# Mutating an antibody Fv against ExbD

The target is the biopolymer transporter ExbD from Gammaproteobacteria: MTSSFVRESGVEVNRPTAAHAVSQKQAGIFVAITAANDIYIDKRQVDVERVQATLEHLLLDQPDASLVIQADEHAFNGTVVKVMDAAKGAGVKNIALAAEKP

The starting antibody Fv: VH: QVQLVQSGAEVKKPGSSVKVSCKASGGSFSRYAIGWVRQAPGQGLEWVGSVFIQVNFINYARKFQGRVTITADKSSNIAYMELTSLRFEDTAVYYCARQPSPLELVRDPDAPDGMDVWGQGTTVTVSS VL: QSALTQPPSASGSPGQSVTISCTGTYNDIEPFDDVSWYQQHAGKVPKLMIFEVSKRASGVPDRFSGSKSGNTASLTVSGLQAEDEADYYCSSELGSPTSYVFGGGTKLTVL

Co-folded model of the target and the binder:
């Protein structure tokens, strides 16, 4: 059921059906990657090595949460890939990448 | 400096649909979330739904799920809210409002994490 | 939207302080760090006053302050002035820029 799609300016997000919605809270986890390649989750800076563990913890409360990665146009592709890999390793099922490209 | 300009008032019959537009003037929507909030006469503010325009990540209030469709056109800086199967209790002023994206909040620590710019509102009257 | 509870009214005399409460549900209380407060004068659009529990939006006077204790956020208006008479709404983002819930609103009357 899970999938992710990546496009230049963004991707569509597949949402799980009602079978996963016991608490009825709908949330997206947003990750910002700055021009300096700093990573922010919930307005807090997170070292790249700790991203997976941070997302695992957030998913405990919201296992069906989608992830939106918002990356500055000057962020390194390598940093974006590391965050995407960490999200997949954490078990995030739906990832959308919001990339700023001219 | 950014202004949100909404489409004009609508009078609709029960069972019909309405589509309200919200256009940014003096700036762009592309790195913002646009929320739709309604207010029935004499009543409080009620969130209808929101879109994060950059990737069309959309979320609806449960009350409206199945009757509302929110869309956005990044190239024109216009967001839309369509409400179907209109009832008398849908009579309200419908506002759009924007909120800075997480990246914008990190770039500008003074930027408010809330609905900081509101449209003028669109009055929708459902009457037979 | 029943997730945030506010008193329907509050009042005070000029120069006094008034506090308006906003209580979340048991299911949403713990992550209540994204509370905002909006002021709405009659016939006007809402205006953001406070965000992230306690931060004032640009141009908002120091006499407006926000705080939180446990499941309850509070807006305090000190040095009450006639122009503070308005409806006040709390909101929460539920951890996402695409999620919102509003309180039922509090009509503040300046006596």
């Amino acid at each position: 059921m899970t999938s992710s799609f990546v496009r230049e300016s963004g991707v569509e997000v597949n949402r799980p059906t009602a079978a996963h919605a016991v608490s009825q809270k709908q949330a997206g986890i947003f990750v910002a990657i700055t021009a300096a390649n700093d990573i922010y989750i919930d307005k807090r800076q997170v070292d790249v090595e700790r991203v997976q563990a941070t997302l695992e913890h957030l998913l405990l409360d919201q296992p069906d949460a989608s992830l939106v990665i918002q990356a500055d146009e000057h962020a390194f592709n390598g940093t974006v890939v590391k965050v995407m890999d960490a999200a997949k390793g954490a078990g995030v099922k739906n990832i959308a990448l919001a990339a700023e490209k001219p | 400096q950014v202004q949100l300009v909404q489409s004009g008032a609508e009078v609709k019959k029960p069972g019909s649909s309405v589509k309200v537009s919200c256009k940014a003037s003096g700036g762009s929507f592309s790195r913002y979330a646009i929320g739709w909030v309604r207010q029935a006469p004499g009543q409080g503010l009620e969130w209808v739904g929101s879109v994060f325009i950059q990737v069309n990540f959309i979320n609806y209030a449960r009350k409206f799920q199945g009757r509302v469709t929110i869309t956005a056109d990044k190239s024109s800086n216009i967001a839309y809210m369509e409400l179907t199967s209109l009832r008398f209790e849908d009579t309200a002023v419908y506002y759009c409002a924007r909120q800075p994206s997480p990246l914008e909040l990190v770039r500008d620590p003074d930027a408010p994490d809330g609905m900081d710019v509101w449209g003028q509102g669109t009055t929708v009257t459902v009457s037979s | 939207q029943s997730a945030l509870t506010q008193p329907p009214s509050a009042s005070g005399s000029p120069g006094q302080s008034v506090t308006i409460s906003c209580t979340g549900t048991y299911n949403d209380i713990e992550p209540f760090d994204d509370v905002s407060w909006y002021q709405q004068h009659a016939g006007k659009v809402p205006k953001l006053m406070i965000f992230e529990v306690s931060k004032r939006a640009s141009g908002v006077p120091d006499r407006f302050s926000g705080s939180k204790s446990g499941n309850t956020a509070s807006l305090t208006v000190s040095g009450l002035q006639a122009e503070d008479e308005a409806d006040y709404y709390c909101s929460s983002e539920l951890g996402s820029p695409t999620s919102y819930v509003f309180g039922g609103g509090t009509k503040l009357t300046v006596l």

The Fv sits on the target's strands. Its CDR-H2 covers target F30, V68, A96 and A98, while CDR-H3 hydrogen-bonds to target Q70 and forms salt bridges with target K43, D72 and E100. Numbering runs sequentially along each chain.

All structures and effects on binding here come from computational prediction, not from measurement. Each trial mutates the reference, the best design so far, and is compared with it.

## CDR-H3 against the target's strands

In trial 1, heavy L103Y + R107H is expected to reduce affinity sharply. In the reference, L103 lies against target A32, T34, Q70 and D72, and R107 pairs with target D72 and E100. The variant cannot be placed reliably, but a shorter, mostly neutral histidine would struggle to replace those salt bridges.

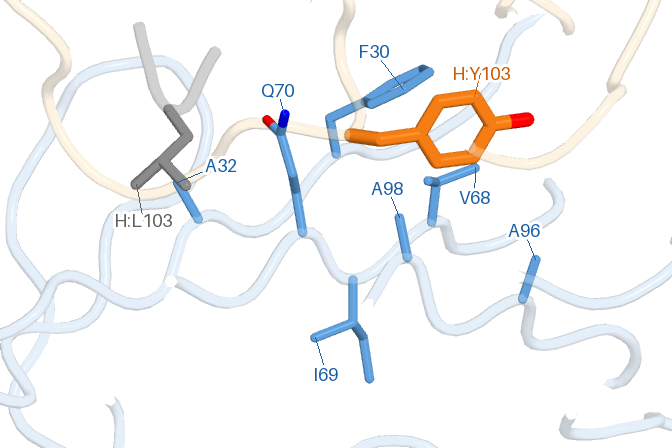
Heavy L103Y, overlaid on the reference pose near target A32 and Q70, with the old side chain gray, the new one orange and target residues blue. Only one of the repeated predictions is pictured each time, with dashes for its possible hydrogen bonds; the text follows the consensus of the predictions, so the two can differ.

Trial 2, heavy I53P + P102L, is predicted to stabilize the complex. Position 53 makes no lasting contact either way. Heavy P102 touches only target F30, whereas leucine also reaches V31, A32 and K43 and makes a backbone hydrogen bond to Q70. Added nonpolar surface and a freed backbone NH may outweigh the lost hydrogen bond from heavy Q54 to target Q70. Both mutations enter the reference.

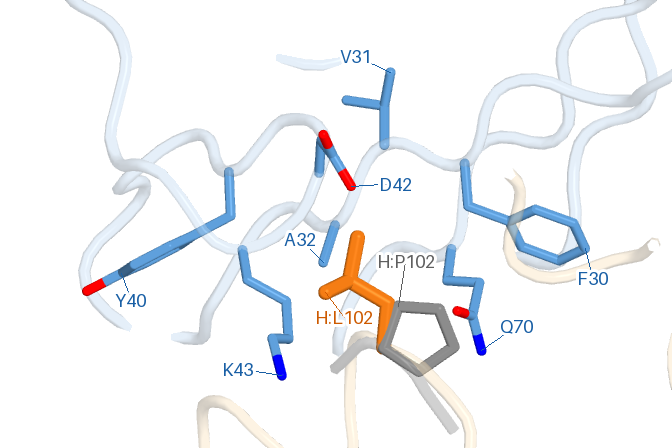
Heavy P102L among target F30, V31, A32, K43 and Q70.

## CDR-H2 and the target's A96–A98 strand

With heavy Q54H + N56T + light I29D, trial 3, computed binding goes far down. Heavy 54 moves from target A98 to Q70, and the other mutated positions stay clear of the target. The Fv shifts, and heavy F52 leaves target V68 and Q70, a loss that a new salt bridge from light E93 to target K43 apparently cannot offset.

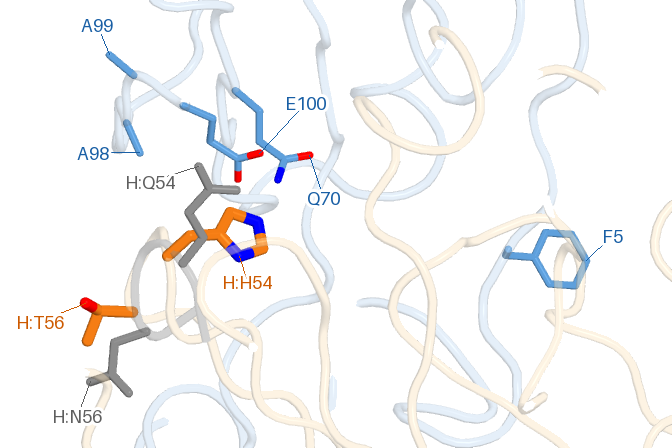
Heavy Q54H + N56T near target Q70, A98 and E100.

Trial 4, heavy Q54S + light P31K, is predicted to destabilize the complex greatly. The short serine only grazes target A98 and E100, and the lysine finds no partner where proline brushed target R44. Heavy F52 again leaves target V68 and Q70, and heavy L103 loses its backbone hydrogen bond to Q70.

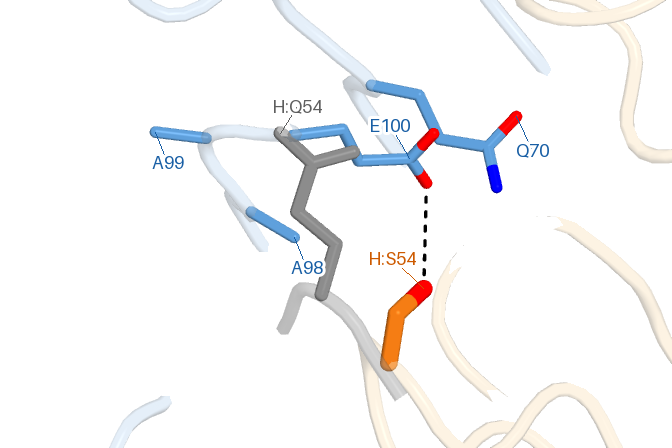
Heavy Q54S beside target Q70, A98 and E100.

Heavy V55I + L103S, trial 5, is expected to reduce affinity severely. V55 normally rests on target V68, A96 and A98, and L103 on target A32 and Q70. No dependable pose emerges, so crowding by isoleucine and lost packing with serine are both only possibilities.

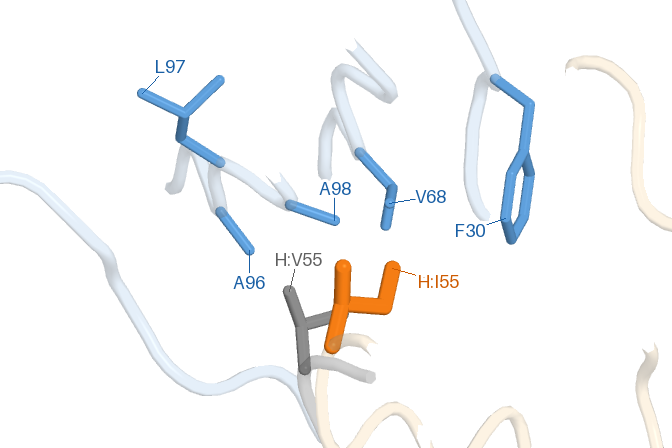
Heavy V55I, overlaid on the reference pose, near target V68, A96 and A98.

## Around target F30

Computed binding drops steeply in trial 6, heavy N59S + L102F + light S96L. Heavy N59 has no steady contact and light S96 only skims target A27 and G28, which makes heavy 102 the likeliest cause. A rigid ring may not fit between target F30, A32 and K43, though the pose is too uncertain to tell.

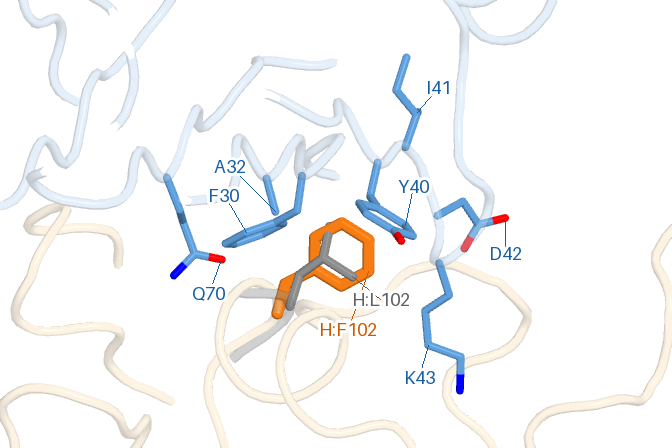
Heavy L102F, overlaid on the reference pose, among target F30, A32 and K43.

Trial 7, heavy A33I + Q54S + light P31K, is expected to enhance affinity. Isoleucine reaches target F30, which alanine does not. Heavy S54 still only grazes the target, but in the shifted pose light K31 forms a salt bridge with target D61. This variant differs from trial 4 only by A33I, so that mutation makes the difference in this background, perhaps by settling the Fv where the lysine can pair. All three mutations carry forward.

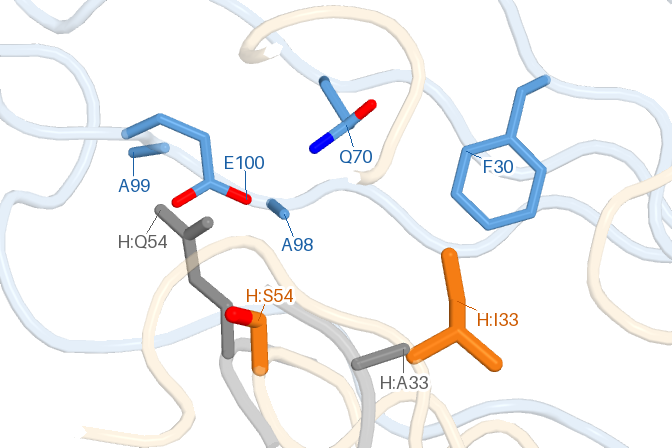
Heavy A33I + Q54S with target F30, Q70 and A98.

In trial 8, heavy S54A + light S96N leaves computed binding essentially unchanged. Alanine, like serine, hardly meets target A98, and light 96 trades a hydrogen bond to the backbone of target G28 for one to that of Q26. Heavy F57 regains target F30 as heavy I33 leaves it. These exchanges seem to balance, and the reference stays.

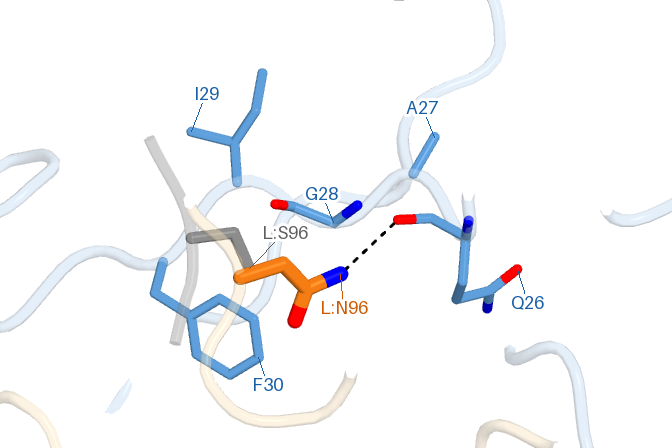
Light S96N beside target Q26, A27 and G28.

## The heavy chain's aromatic and basic side chains

Heavy I33Y + F57Q + R107V, trial 9, is predicted to destabilize the complex strongly. Tyrosine keeps the contact with target F30, but glutamine gives up the ring's packing on target G28, S66 and V68. Valine, short and uncharged, loses the salt bridge to target D72. Heavy R31 takes over that pairing, apparently without making up for the losses.

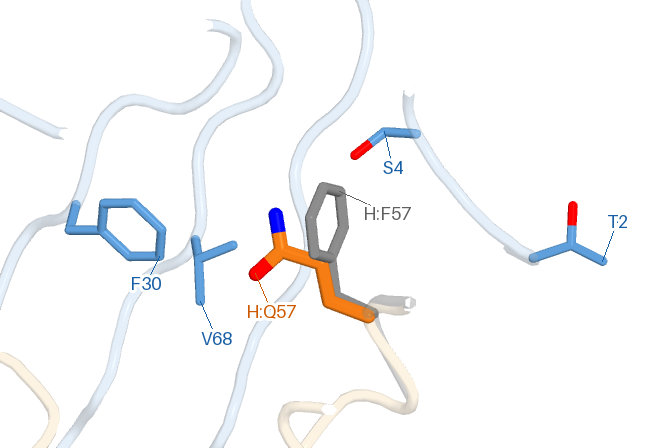
Heavy F57Q near target F30 and V68, with the reference overlaid on the variant's pose.

Trial 10, heavy F57S + L102S + R107L, sends computed binding far down. It removes the ring on target V68, the leucine on target F30 and A32, and the charge facing target D72. No trustworthy pose results, and the three effects cannot be separated.

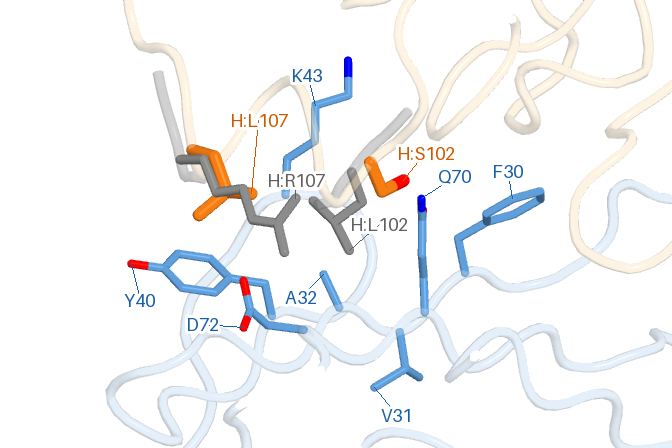
Heavy L102S + R107L with target F30, A32, Q70 and D72.

Heavy R31K + F52I is expected to reduce affinity greatly in trial 11. Lysine leaves target E100 and the K101 backbone for target P102. Isoleucine keeps target F30 but misses V68 and Q70, suggesting that a broad ring is needed to span them. Heavy I33 and F57 also lose contacts as the Fv moves.

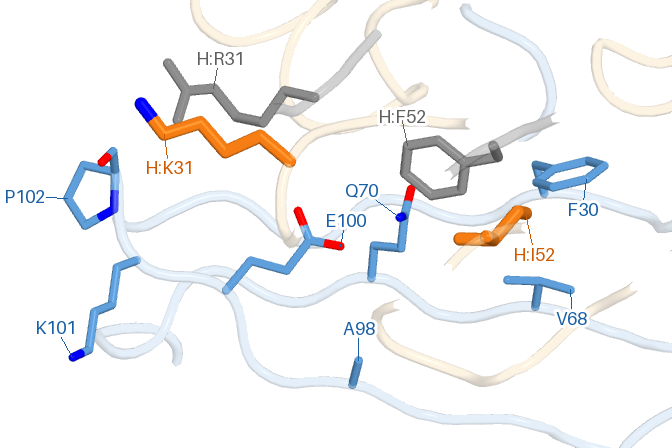
Heavy R31K + F52I with target F30, V68, Q70, E100 and P102.

## Along CDR-H3

In trial 12, heavy S101Y + light K31S is predicted to destabilize the complex severely. The bulky tyrosine loses serine's hydrogen bond to target Q70, and light 31 loses its salt bridge to target D61. Either polar link could account for the result.

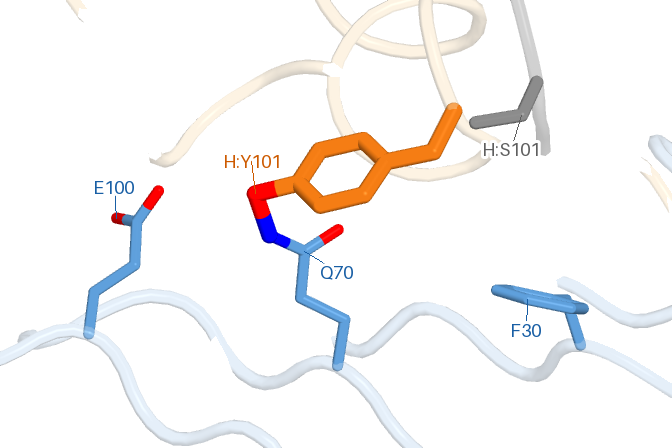
Heavy S101Y near target F30, Q70 and E100.

Computed binding goes down with heavy L102M + light S96P, trial 13. Methionine keeps the backbone hydrogen bond to target Q70 and much of leucine's packing, but exchanges target V31 and Y40 for D42. Proline, lacking a hydroxyl and a backbone NH, loses the hydrogen bond to target G28. The milder outcome than in trials 6 and 10 is consistent with methionine resembling leucine.

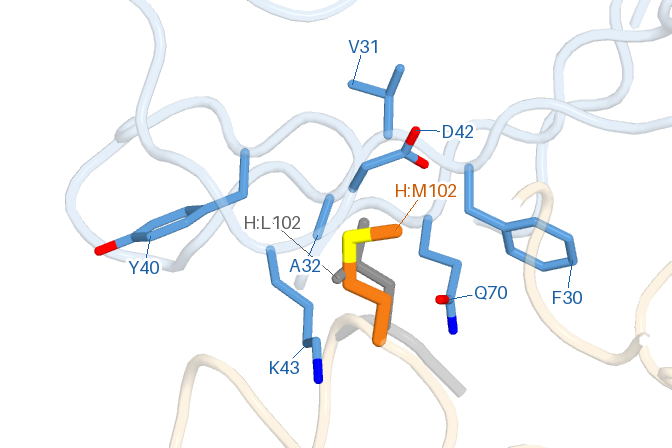
Heavy L102M among target F30, A32, D42 and K43.

Trial 14, heavy Q99K + P100Y, is expected to enhance affinity. Neither position makes steady target contact before or after, so any effect is probably indirect, perhaps through loop shape. Heavy R107 regains its salt bridge with target E100 and heavy D113 settles against target K43, although heavy E104 comes near the like-charged target E100. The reference takes both mutations.

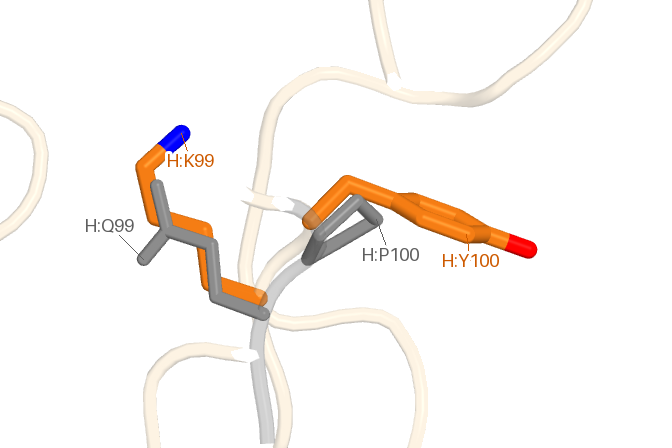
Heavy Q99K + P100Y, with no target residue close enough to draw.

## CDR-H2 beside target V68

Heavy V55N + F57P, trial 15, is predicted to destabilize the complex strongly. Asparagine stays on target A96 and A98 and adds a hydrogen bond to the L97 backbone. Proline retains target V68 but loses G28 and S66. The new bond seems a poor trade for the ring's coverage, and proline may also distort the loop.

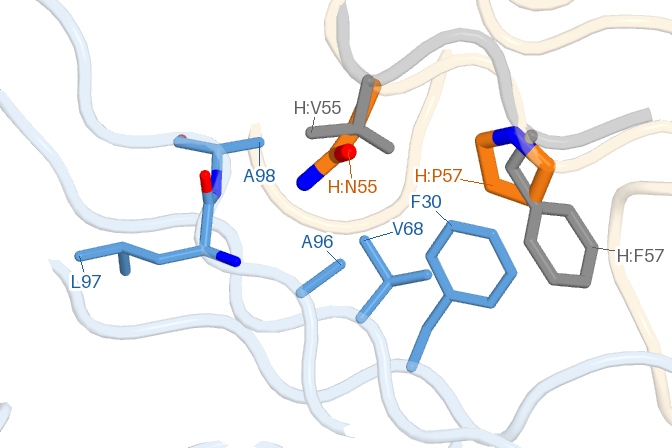
Heavy V55N + F57P near target V68, A96, L97 and A98, with the reference overlaid on the variant's pose.

In trial 16, heavy F52V + I58N + L103Y is expected to reduce affinity. Valine keeps only target F30, abandoning V68, Q70 and A98, and position 58 loses a faint touch on target V22. Tyrosine reaches target E100 and hydrogen-bonds to D72, so it can fit here, but heavy 102 and 103 both lose their backbone hydrogen bonds to target Q70.

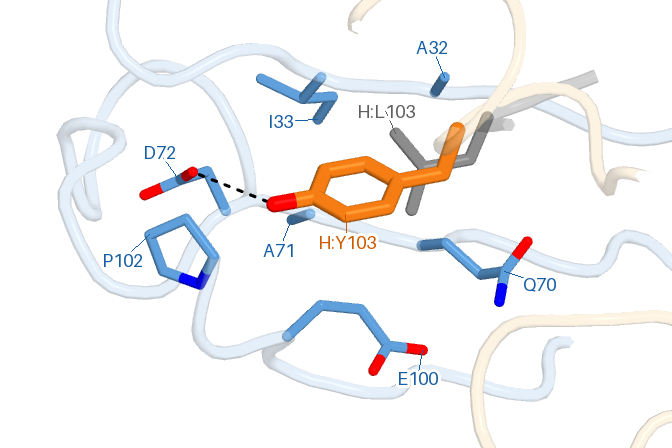
Heavy L103Y among target A32, Q70, D72 and E100.

## The interface as a whole

The best design comes from trial 14 and carries heavy A33I + I53P + Q54S + Q99K + P100Y + P102L + light P31K. Its interface is confidently modelled, and its predicted binding is far better than that of the starting Fv.

Its sequence: VH: QVQLVQSGAEVKKPGSSVKVSCKASGGSFSRYIIGWVRQAPGQGLEWVGSVFPSVNFINYARKFQGRVTITADKSSNIAYMELTSLRFEDTAVYYCARKYSLLELVRDPDAPDGMDVWGQGTTVTVSS VL: QSALTQPPSASGSPGQSVTISCTGTYNDIEKFDDVSWYQQHAGKVPKLMIFEVSKRASGVPDRFSGSKSGNTASLTVSGLQAEDEADYYCSSELGSPTSYVFGGGTKLTVL

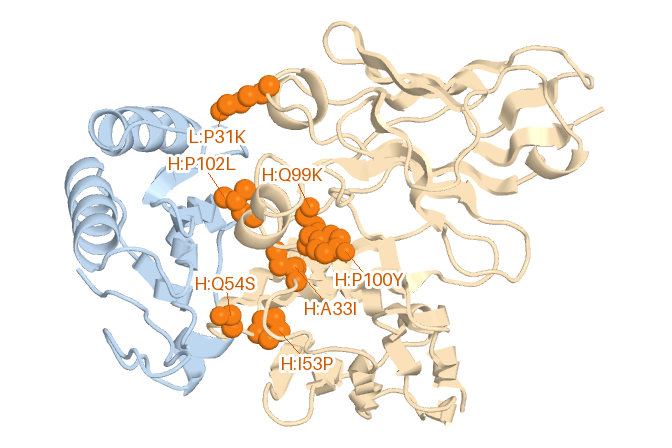
The final complex, with the target pale blue, the Fv pale orange and side chains that differ from the start as orange spheres.

The predictions favor nonpolar cover over target F30, A32, V68, A96 and A98. That means phenylalanines at heavy 52 and 57, isoleucine at 33, valine at 55 and leucines at 102 and 103. They also favor hydrogen bonds to target Q70 from a small serine at heavy 101 and from the backbone of heavy 102 and 103. Around this core, complementary charges suit the target: heavy R107 for target D72 and E100, heavy D113 and light E52 for target K43, and light K31 for target D61.

Most mutations come in groups, so individual preferences remain inferences. Still, the predictions argue against removing either CDR-H2 ring, replacing heavy R107 with a neutral residue, putting a ring or a serine at heavy 102, or accepting a new polar contact at the cost of core packing.